# A nanobody against Migration and invasion enhancer 1

Target sequence: MSSSGGDGAGSGGTEPGDGCGNGSGSGSERRVHIMVEYCEPCGFGATYEELASAVKEEYPDIEIESRLGGTGAFEIEINGQLVFSKLENGGFPYEKDLMEAIRRARNGEPLHKITNSRPPCVLL

Starting nanobody, numbered sequentially along the chain: DVQLQASGGGSVQAGGSLRLSCVASQNISPNAAYGWYRQVPGSQRERVALIANELIMYAGSVEGRFTISRDNAKNSIYLQMNNLKPEDSAVYYCRARDKREYWGQGTQVTVSS

In silico complex, binder last:
């Protein structure tokens, strides 16, 4: 099914569908896009917002956005690569580990999964 | 409207400890974000510590020395500050956010050499 020239990509602008522009200006750093998939009914919305705010404070030009996820989810992708999974780790990531992953992505270095996480909940 | 009351500030010598408390006047969502911020005159307010669900974040300058905690039964959040340094001197503010943002009045922390 070849559908070139299909319209409908209305999101964000007048670009015909591929930027084809070459990297310009300061192009030493890679573009970084972060997607956080989280469980909204679990109440992770405020958690996402504060994490996103912290990322934007450190890296003002980074794109970070969210989407709804399944029960218990708090899954972080950088440029489409999963770097943290609450479903796998059981907790939330440390801020410093996320900032290091972002730094690596900006520098074109390999991304590694974050496996260190704050323990979920300790009742005393 | 929700009101936040911060307390526990004071003067200590470097290396000392203080514990800040912040009490909400009514229940705030258990999923809200709670945090401590500090400000020196002439500077912007900076985030010191934040807790949202089980996410905890600290400013790098205080990590390992400060601990944020929450007691939902008392509608309170706390900041335990250990090994205090003169650069920690500031007015400390607590913040709560769910759909709306609420700030407490500040409490002064002064650390002398």
């Amino acid at each position: 099914m070849s559908s070139s020239g299909g319209d409908g990509a209305g999101s964000g602008g007048t670009e015909p569908g591929d930027g084809c522009g070459n990297g310009s200006g300061s192009g030493s750093e890679r573009r970084v896009h972060i997607m956080v998939e989280y469980c909204e009914p679990c109440g992770f919305g405020a958690t996402y917002e504060e994490l996103a705010s912290a990322v934007k404070e450190e890296y003002p030009d980074i794109e970070i956005e969210s989407r709804l996820g399944g029960t218990g989810a708090f899954e972080i992708e950088i440029n489409g690569q999963l770097v943290f999974s609450k479903l796998e780790n059981g907790g939330f990531p440390y801020e410093k580990d996320l900032m290091e992953a972002i730094r690596r992505a900006r520098n074109g270095e390999p991304l590694h999964k974050i496996t260190n996480s704050r323990p979920p909940c300790v009742l005393l | 409207d929700v009101q936040l009351q911060a307390s526990g500030g004071g003067s200590v010598q470097a290396g000392g400890s203080l514990r800040l408390s912040c009490v909400a006047s009514q229940n705030i969502s258990p999923n809200a974000a709670y945090g401590w911020y500090r400000q020196v005159p002439g500077s912007q307010r900076e985030r010191v510590a934040l807790i949202a669900n089980e996410l905890i974040m600290y400013a790098g300058s205080v990590e390992g020395r400060f601990t944020i905690s929450r007691d939902n039964a008392k509608n309170s959040i706390y900041l335990q500050m250990n090994n205090l340094k003169p650069e920690d001197s500031a007015v400390y503010y607590c913040r709560a956010r769910d759909k709306r943002e609420y700030w407490g009045q500040g409490t002064q922390v002064t650390v002398s050499s």

Every structure and every effect on binding described here comes from computation rather than experiment.

## CDR1 and the charged contacts

Round 1. Is the N31H, Y58L variant predicted to bind more strongly than the starting design?

Result: No, about equally. In CDR1, histidine rests against target G43 as asparagine did. In CDR2, leucine gives up the tyrosine's marginal contact with target E95 and R118. Little changes at the interface, and the start remains the running best.

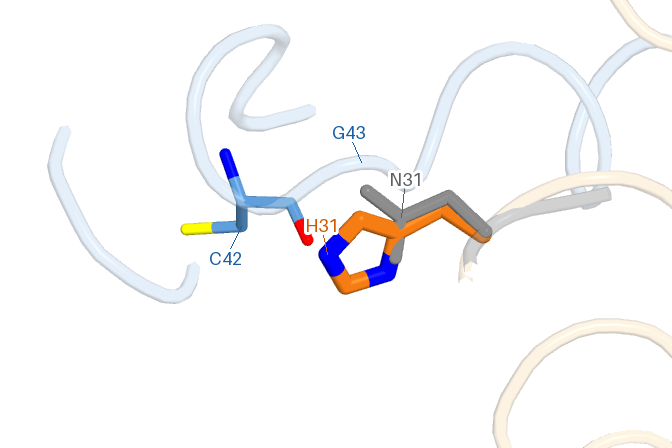
N31H beside target C42 and G43, with the old side chain gray, the new one orange and target residues blue. In every panel, a dashed line is a polar contact in that particular model; some don't hold up in repeat predictions, and the text doesn't count them.

Round 2. Is predicted binding better after N31L and E54W, or not?

Result: Not. It is far worse, with no reliable binding pose. Binder N31 touched target G43, while E54 in CDR2 formed a salt bridge with target K86 and lay against F92 and P120. Tryptophan removes that charge and may crowd the site, though the two substitutions cannot be separated.

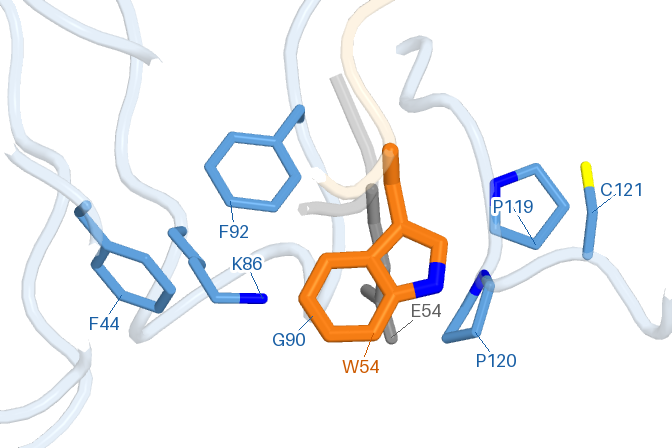
E54W near target K86, F92 and P120.

Round 3. What is the expected binding outcome of R95Q relative to the running best?

Result: Likely much impaired, and no convincing complex emerges. Binder R95 in CDR3 formed a salt bridge with E50 on a target helix. Glutamine is shorter and neutral, so this lone substitution suggests that the charge pair matters, even with binder R97 also available to E50.

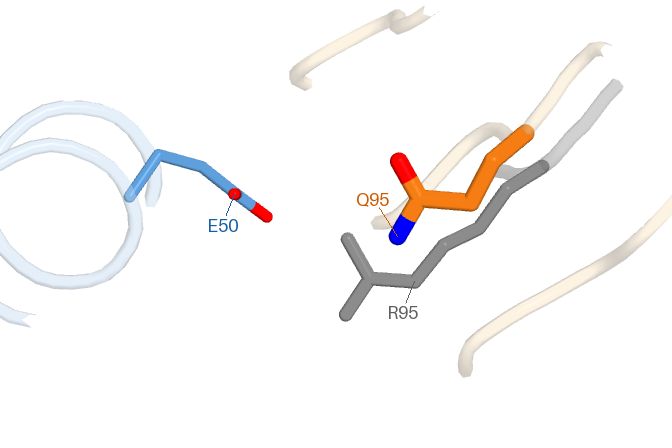
R95Q beside target E50.

## CDR2 against the target's helices and loops

Round 4. Up, down, or flat: predicted binding after M57P?

Result: Sharply down, with no dependable pose. Binder M57 lay across target E50, L51, A54 and E95, all in helices. Proline has less reach and constrains the backbone, which probably disrupts this packing.

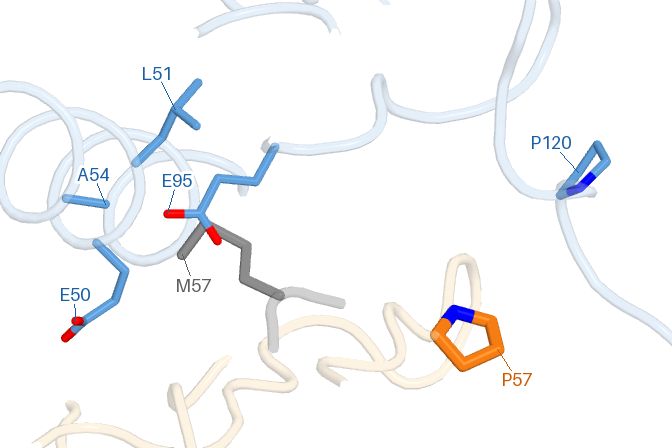
M57P laid onto the earlier pose, near target E50, L51, A54 and E95.

Round 5. Do M57L and Y58S leave predicted binding intact?

Result: Yes, and they improve it. Leucine keeps the methionine's contacts with target E50, L51, A54 and E95. Serine trades the tyrosine's glancing touch for a backbone hydrogen bond to target E95. Elsewhere, binder A52 loses its backbone hydrogen bond to target T47, and binder E54 its salt bridge to K86. The smaller residues may let this stretch sit more snugly, though neither earns the credit alone. This becomes the running best.

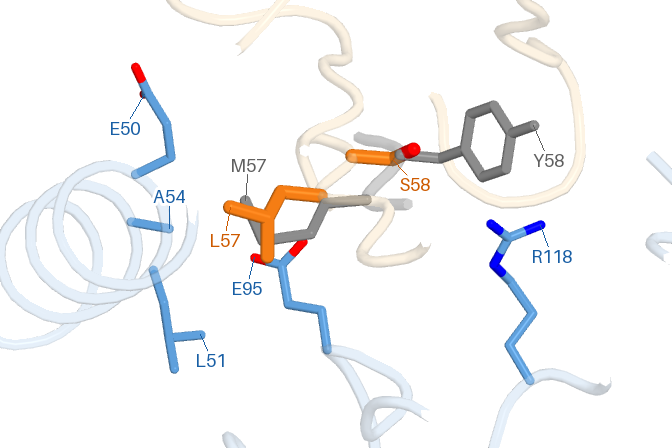
M57L and Y58S near target E50, L51, A54, E95 and R118.

Round 6. Is the L55I variant predicted to bind more strongly than the running best?

Result: No, more weakly. Binder L55 in CDR2 occupies a largely hydrophobic patch of target T47, L51 and F92. Isoleucine keeps these contacts and adds P93, so contacts alone do not explain the decline. Branching close to the backbone may fit poorly here.

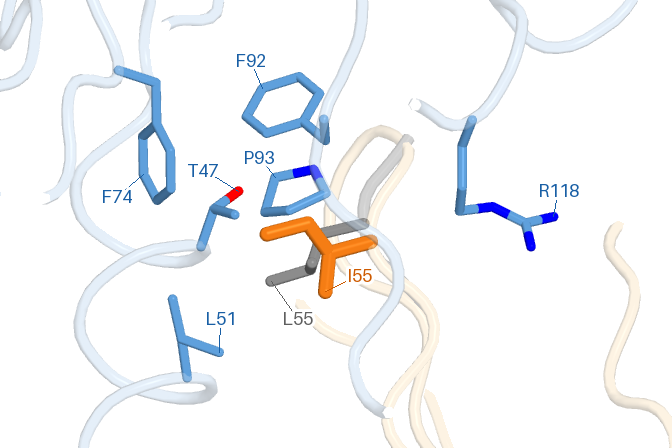
L55I among target T47, L51, F92 and P93.

Round 7. Is predicted binding better after L55P and I56T, or not?

Result: Not. It is much worse, and the binder cannot be placed with confidence. Proline may bend CDR2 away from target T47, L51 and F92. Threonine offers less nonpolar surface than the isoleucine that leaned on target R118. Either could be responsible.

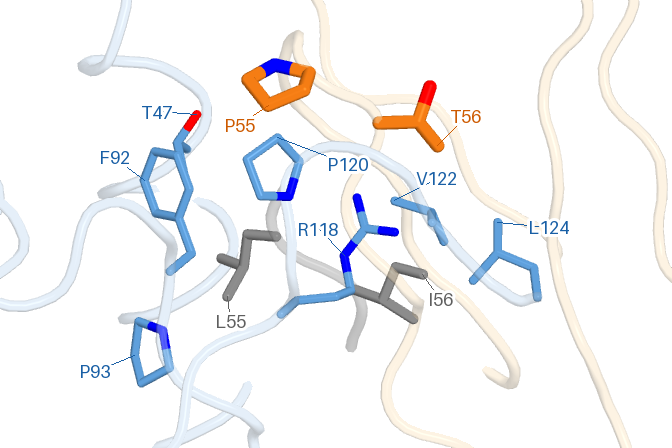
L55P and I56T laid onto the earlier pose, near target T47, F92 and R118.

Round 8. What is the expected binding outcome of N31Y with L57M relative to the running best?

Result: Likely impaired. Tyrosine reaches target C42 as well as G43. Methionine keeps target L51, A54 and E95 but misses E50. Binder A52 regains its backbone hydrogen bond to target T47, while binder N53 loses contact with F92. Poorer packing at position 57 is plausible, but the tyrosine may also contribute.

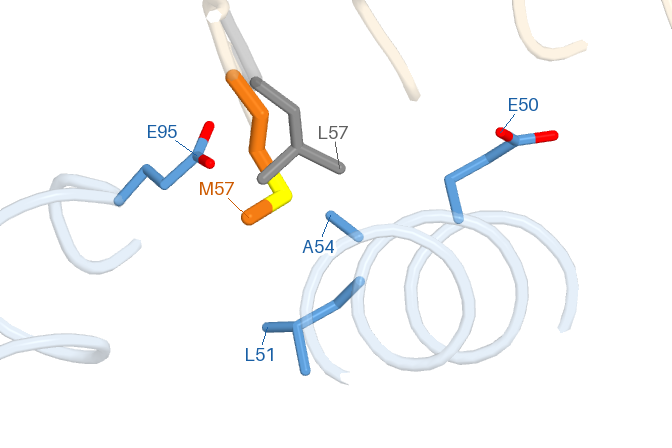
L57M near target E50, L51, A54 and E95.

Round 9. Up, down, or flat: predicted binding after E54Q and L55W?

Result: Far down, without a trustworthy pose. Binder E54 lay against target F92 and P120, and glutamine keeps its shape but removes its charge. Tryptophan may be too bulky for the space leucine filled among target T47, L51 and F92, although its effect is not isolated.

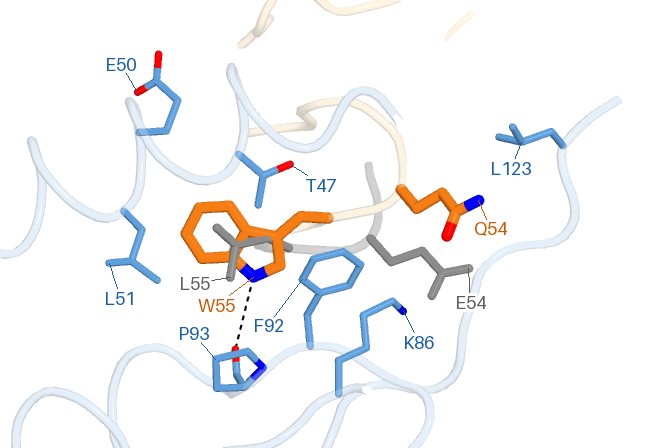
E54Q and L55W near target T47, L51, K86 and F92.

Round 10. Do L55S and I56L leave predicted binding intact?

Result: No, they impair it severely, leaving no credible pose. Small, polar serine probably cannot cover target T47, L51 and F92 as leucine did. The accompanying substitution reshapes the side chain that met target R118 and may add to the loss.

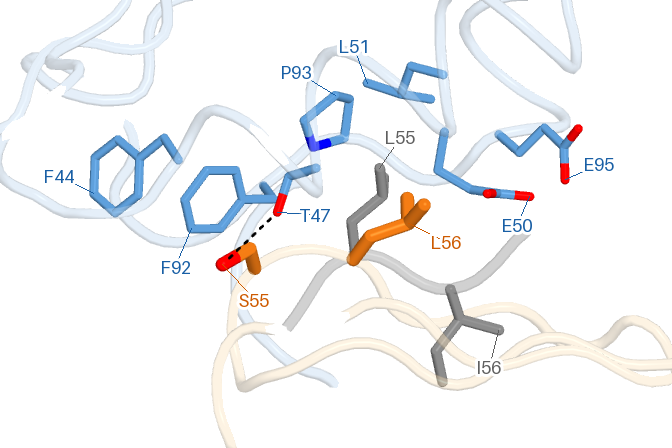
L55S and I56L near target T47, L51 and F92.

Round 11. Is the L55M variant predicted to bind more strongly than the running best?

Result: Yes, more strongly. Methionine retains target T47, L51 and F92 and adds P93. Isoleucine touched the same residues and fared worse, so the advantage probably lies in how a long, flexible, unbranched side chain settles among them. M55 joins the running best.

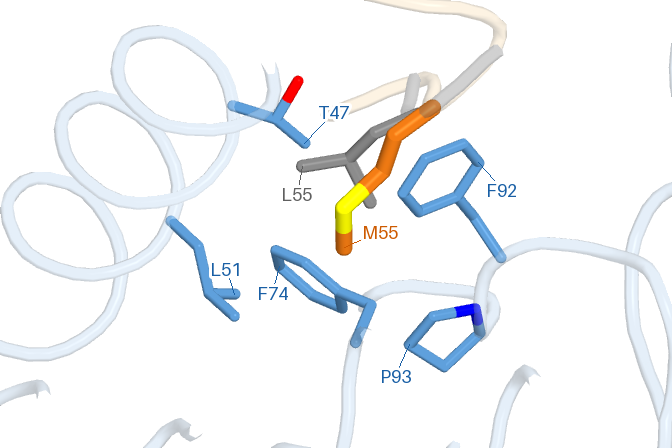
L55M among target T47, L51, F74, F92 and P93.

Round 12. Is predicted binding better after E54V and I56F, or not?

Result: Not. It is far worse, with no reliable placement. In the running best, binder E54 touches target F92, P120 and C121, makes a backbone hydrogen bond to R118, and hydrogen-bonds to the backbone of C121. Valine has no polar side chain to offer, and phenylalanine may crowd target R118, where I56 rested. Their shares of the loss are unknown.

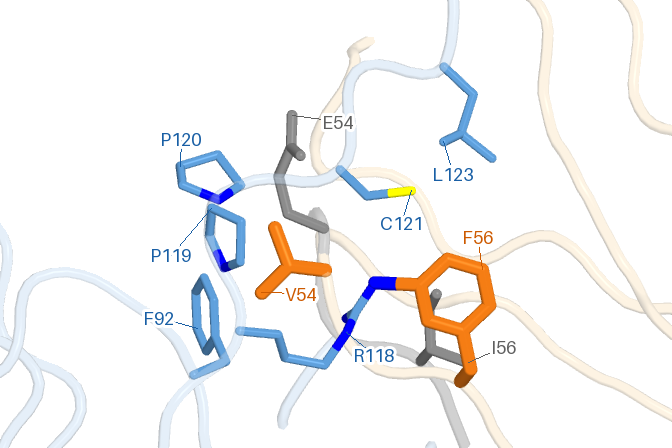
E54V and I56F near target F92, R118, P120 and C121.

Round 13. What is the expected binding outcome of M55L with L57M relative to the running best?

Result: Likely much impaired. Both positions revert to their starting residues. Leucine at 55 loses target P93, while methionine at 57 gains target A54 but loses E50. Round 11 already favors methionine at 55. The compositions of the two designs are identical, so where each hydrophobic shape sits appears to matter.

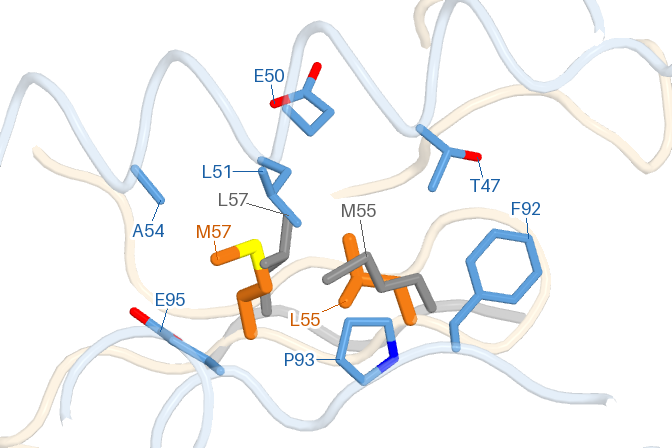
M55L and L57M near target T47, E50, L51, A54, F92, P93 and E95.

## CDR1 and the end of CDR2

Round 14. Up, down, or flat: predicted binding after N31Y and S58G?

Result: Down. Tyrosine again adds target C42 to the G43 contact, and glycine preserves the backbone hydrogen bond to target E95. The contacts do not account for the drop. Glycine may loosen the backbone, or tyrosine, also present in round 8, may be unfavorable.

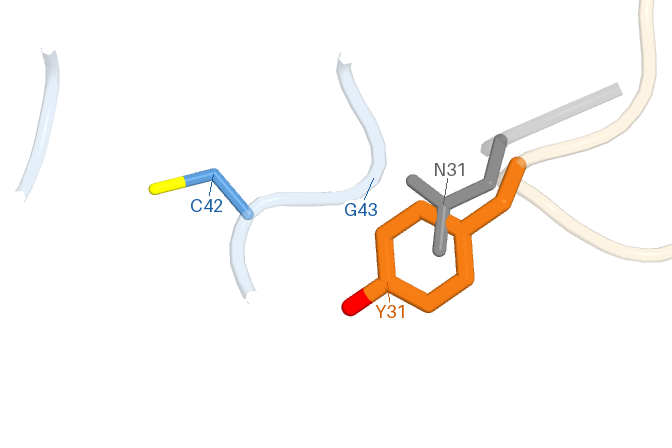
N31Y beside target C42 and G43.

Round 15. Do N31F and Y34I leave predicted binding intact?

Result: Yes, and they improve it. Phenylalanine gives up the contact with target G43, and neither new CDR1 residue touches the target consistently, nor did Y34. Binder A52 gains contact with target E50, while binder N53 loses F44. The benefit may be indirect, through the way CDR1 supports CDR2, and belongs to the pair. Both enter the running best.

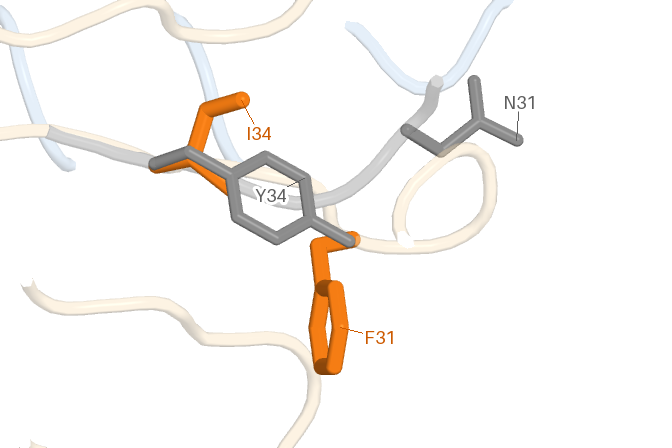
N31F and Y34I with the old binder laid onto the new pose, and no target residue close enough to draw.

Round 16. Is the L57D, S58R variant predicted to bind more strongly than the running best?

Result: No, far more weakly, and no dependable pose is found. Binder L57 lay against target E50, L51 and E95, so aspartate would put a negative charge between two glutamates and remove hydrophobic packing. Bulky arginine may also disturb the backbone hydrogen bond that S58 made to target E95.

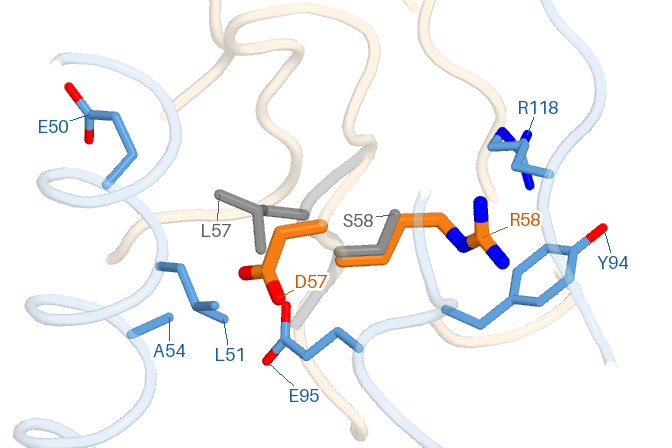
L57D and S58R laid onto the earlier pose, near target E50, L51 and E95.

## What the target wants

The overall best design comes from round 15 and carries N31F, Y34I, L55M, M57L and Y58S. It is predicted to bind far better than the start, with a confidently modelled interface.

Final sequence: DVQLQASGGGSVQAGGSLRLSCVASQNISPFAAIGWYRQVPGSQRERVALIANEMILSAGSVEGRFTISRDNAKNSIYLQMNNLKPEDSAVYYCRARDKREYWGQGTQVTVSS

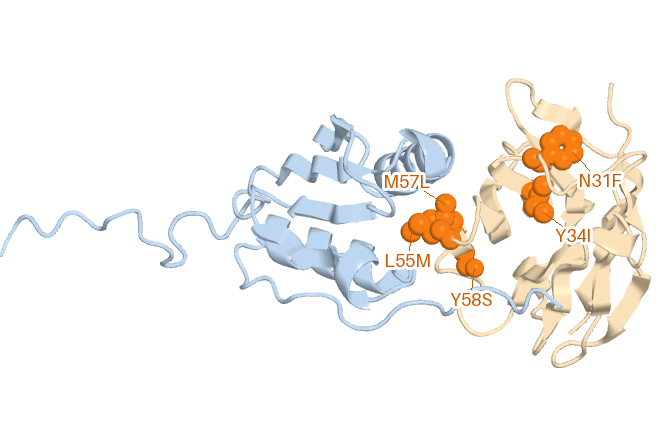
The whole final complex, with the target pale blue, the binder pale orange and side chains that differ from the start as orange spheres.

The predictions favor a closely fitted hydrophobic center in CDR2. Binder position 55 does best with flexible methionine, which in the final model reaches target T47, L51, F74, F92 and P93. Leucine suits position 57, against target E50, L51 and E95, alongside a small serine whose backbone bonds to E95.

Around this center, they favor positive charge facing the target's acidic helices. Binder R95 pairs with target E50, R97 with E49 and E50, and framework R47 with E57 and E95, though only R95 is tested. Binder A52 and N53, also untested, hydrogen-bond to target T47, and N53 to the backbone of G43. Binder E54 and I56, against target F92 and R118 respectively, are best kept, although they are only ever changed alongside another position. In CDR1, F31 with I34 is favored without steady target contact.

The predictions disfavor neutralizing binder R95, proline at 57 and isoleucine at 55. On the weaker evidence of paired substitutions, they also disfavor proline, serine or tryptophan at 55, aspartate at 57 with arginine at 58, and tyrosine at 31. Touching more target residues does not by itself improve predicted binding.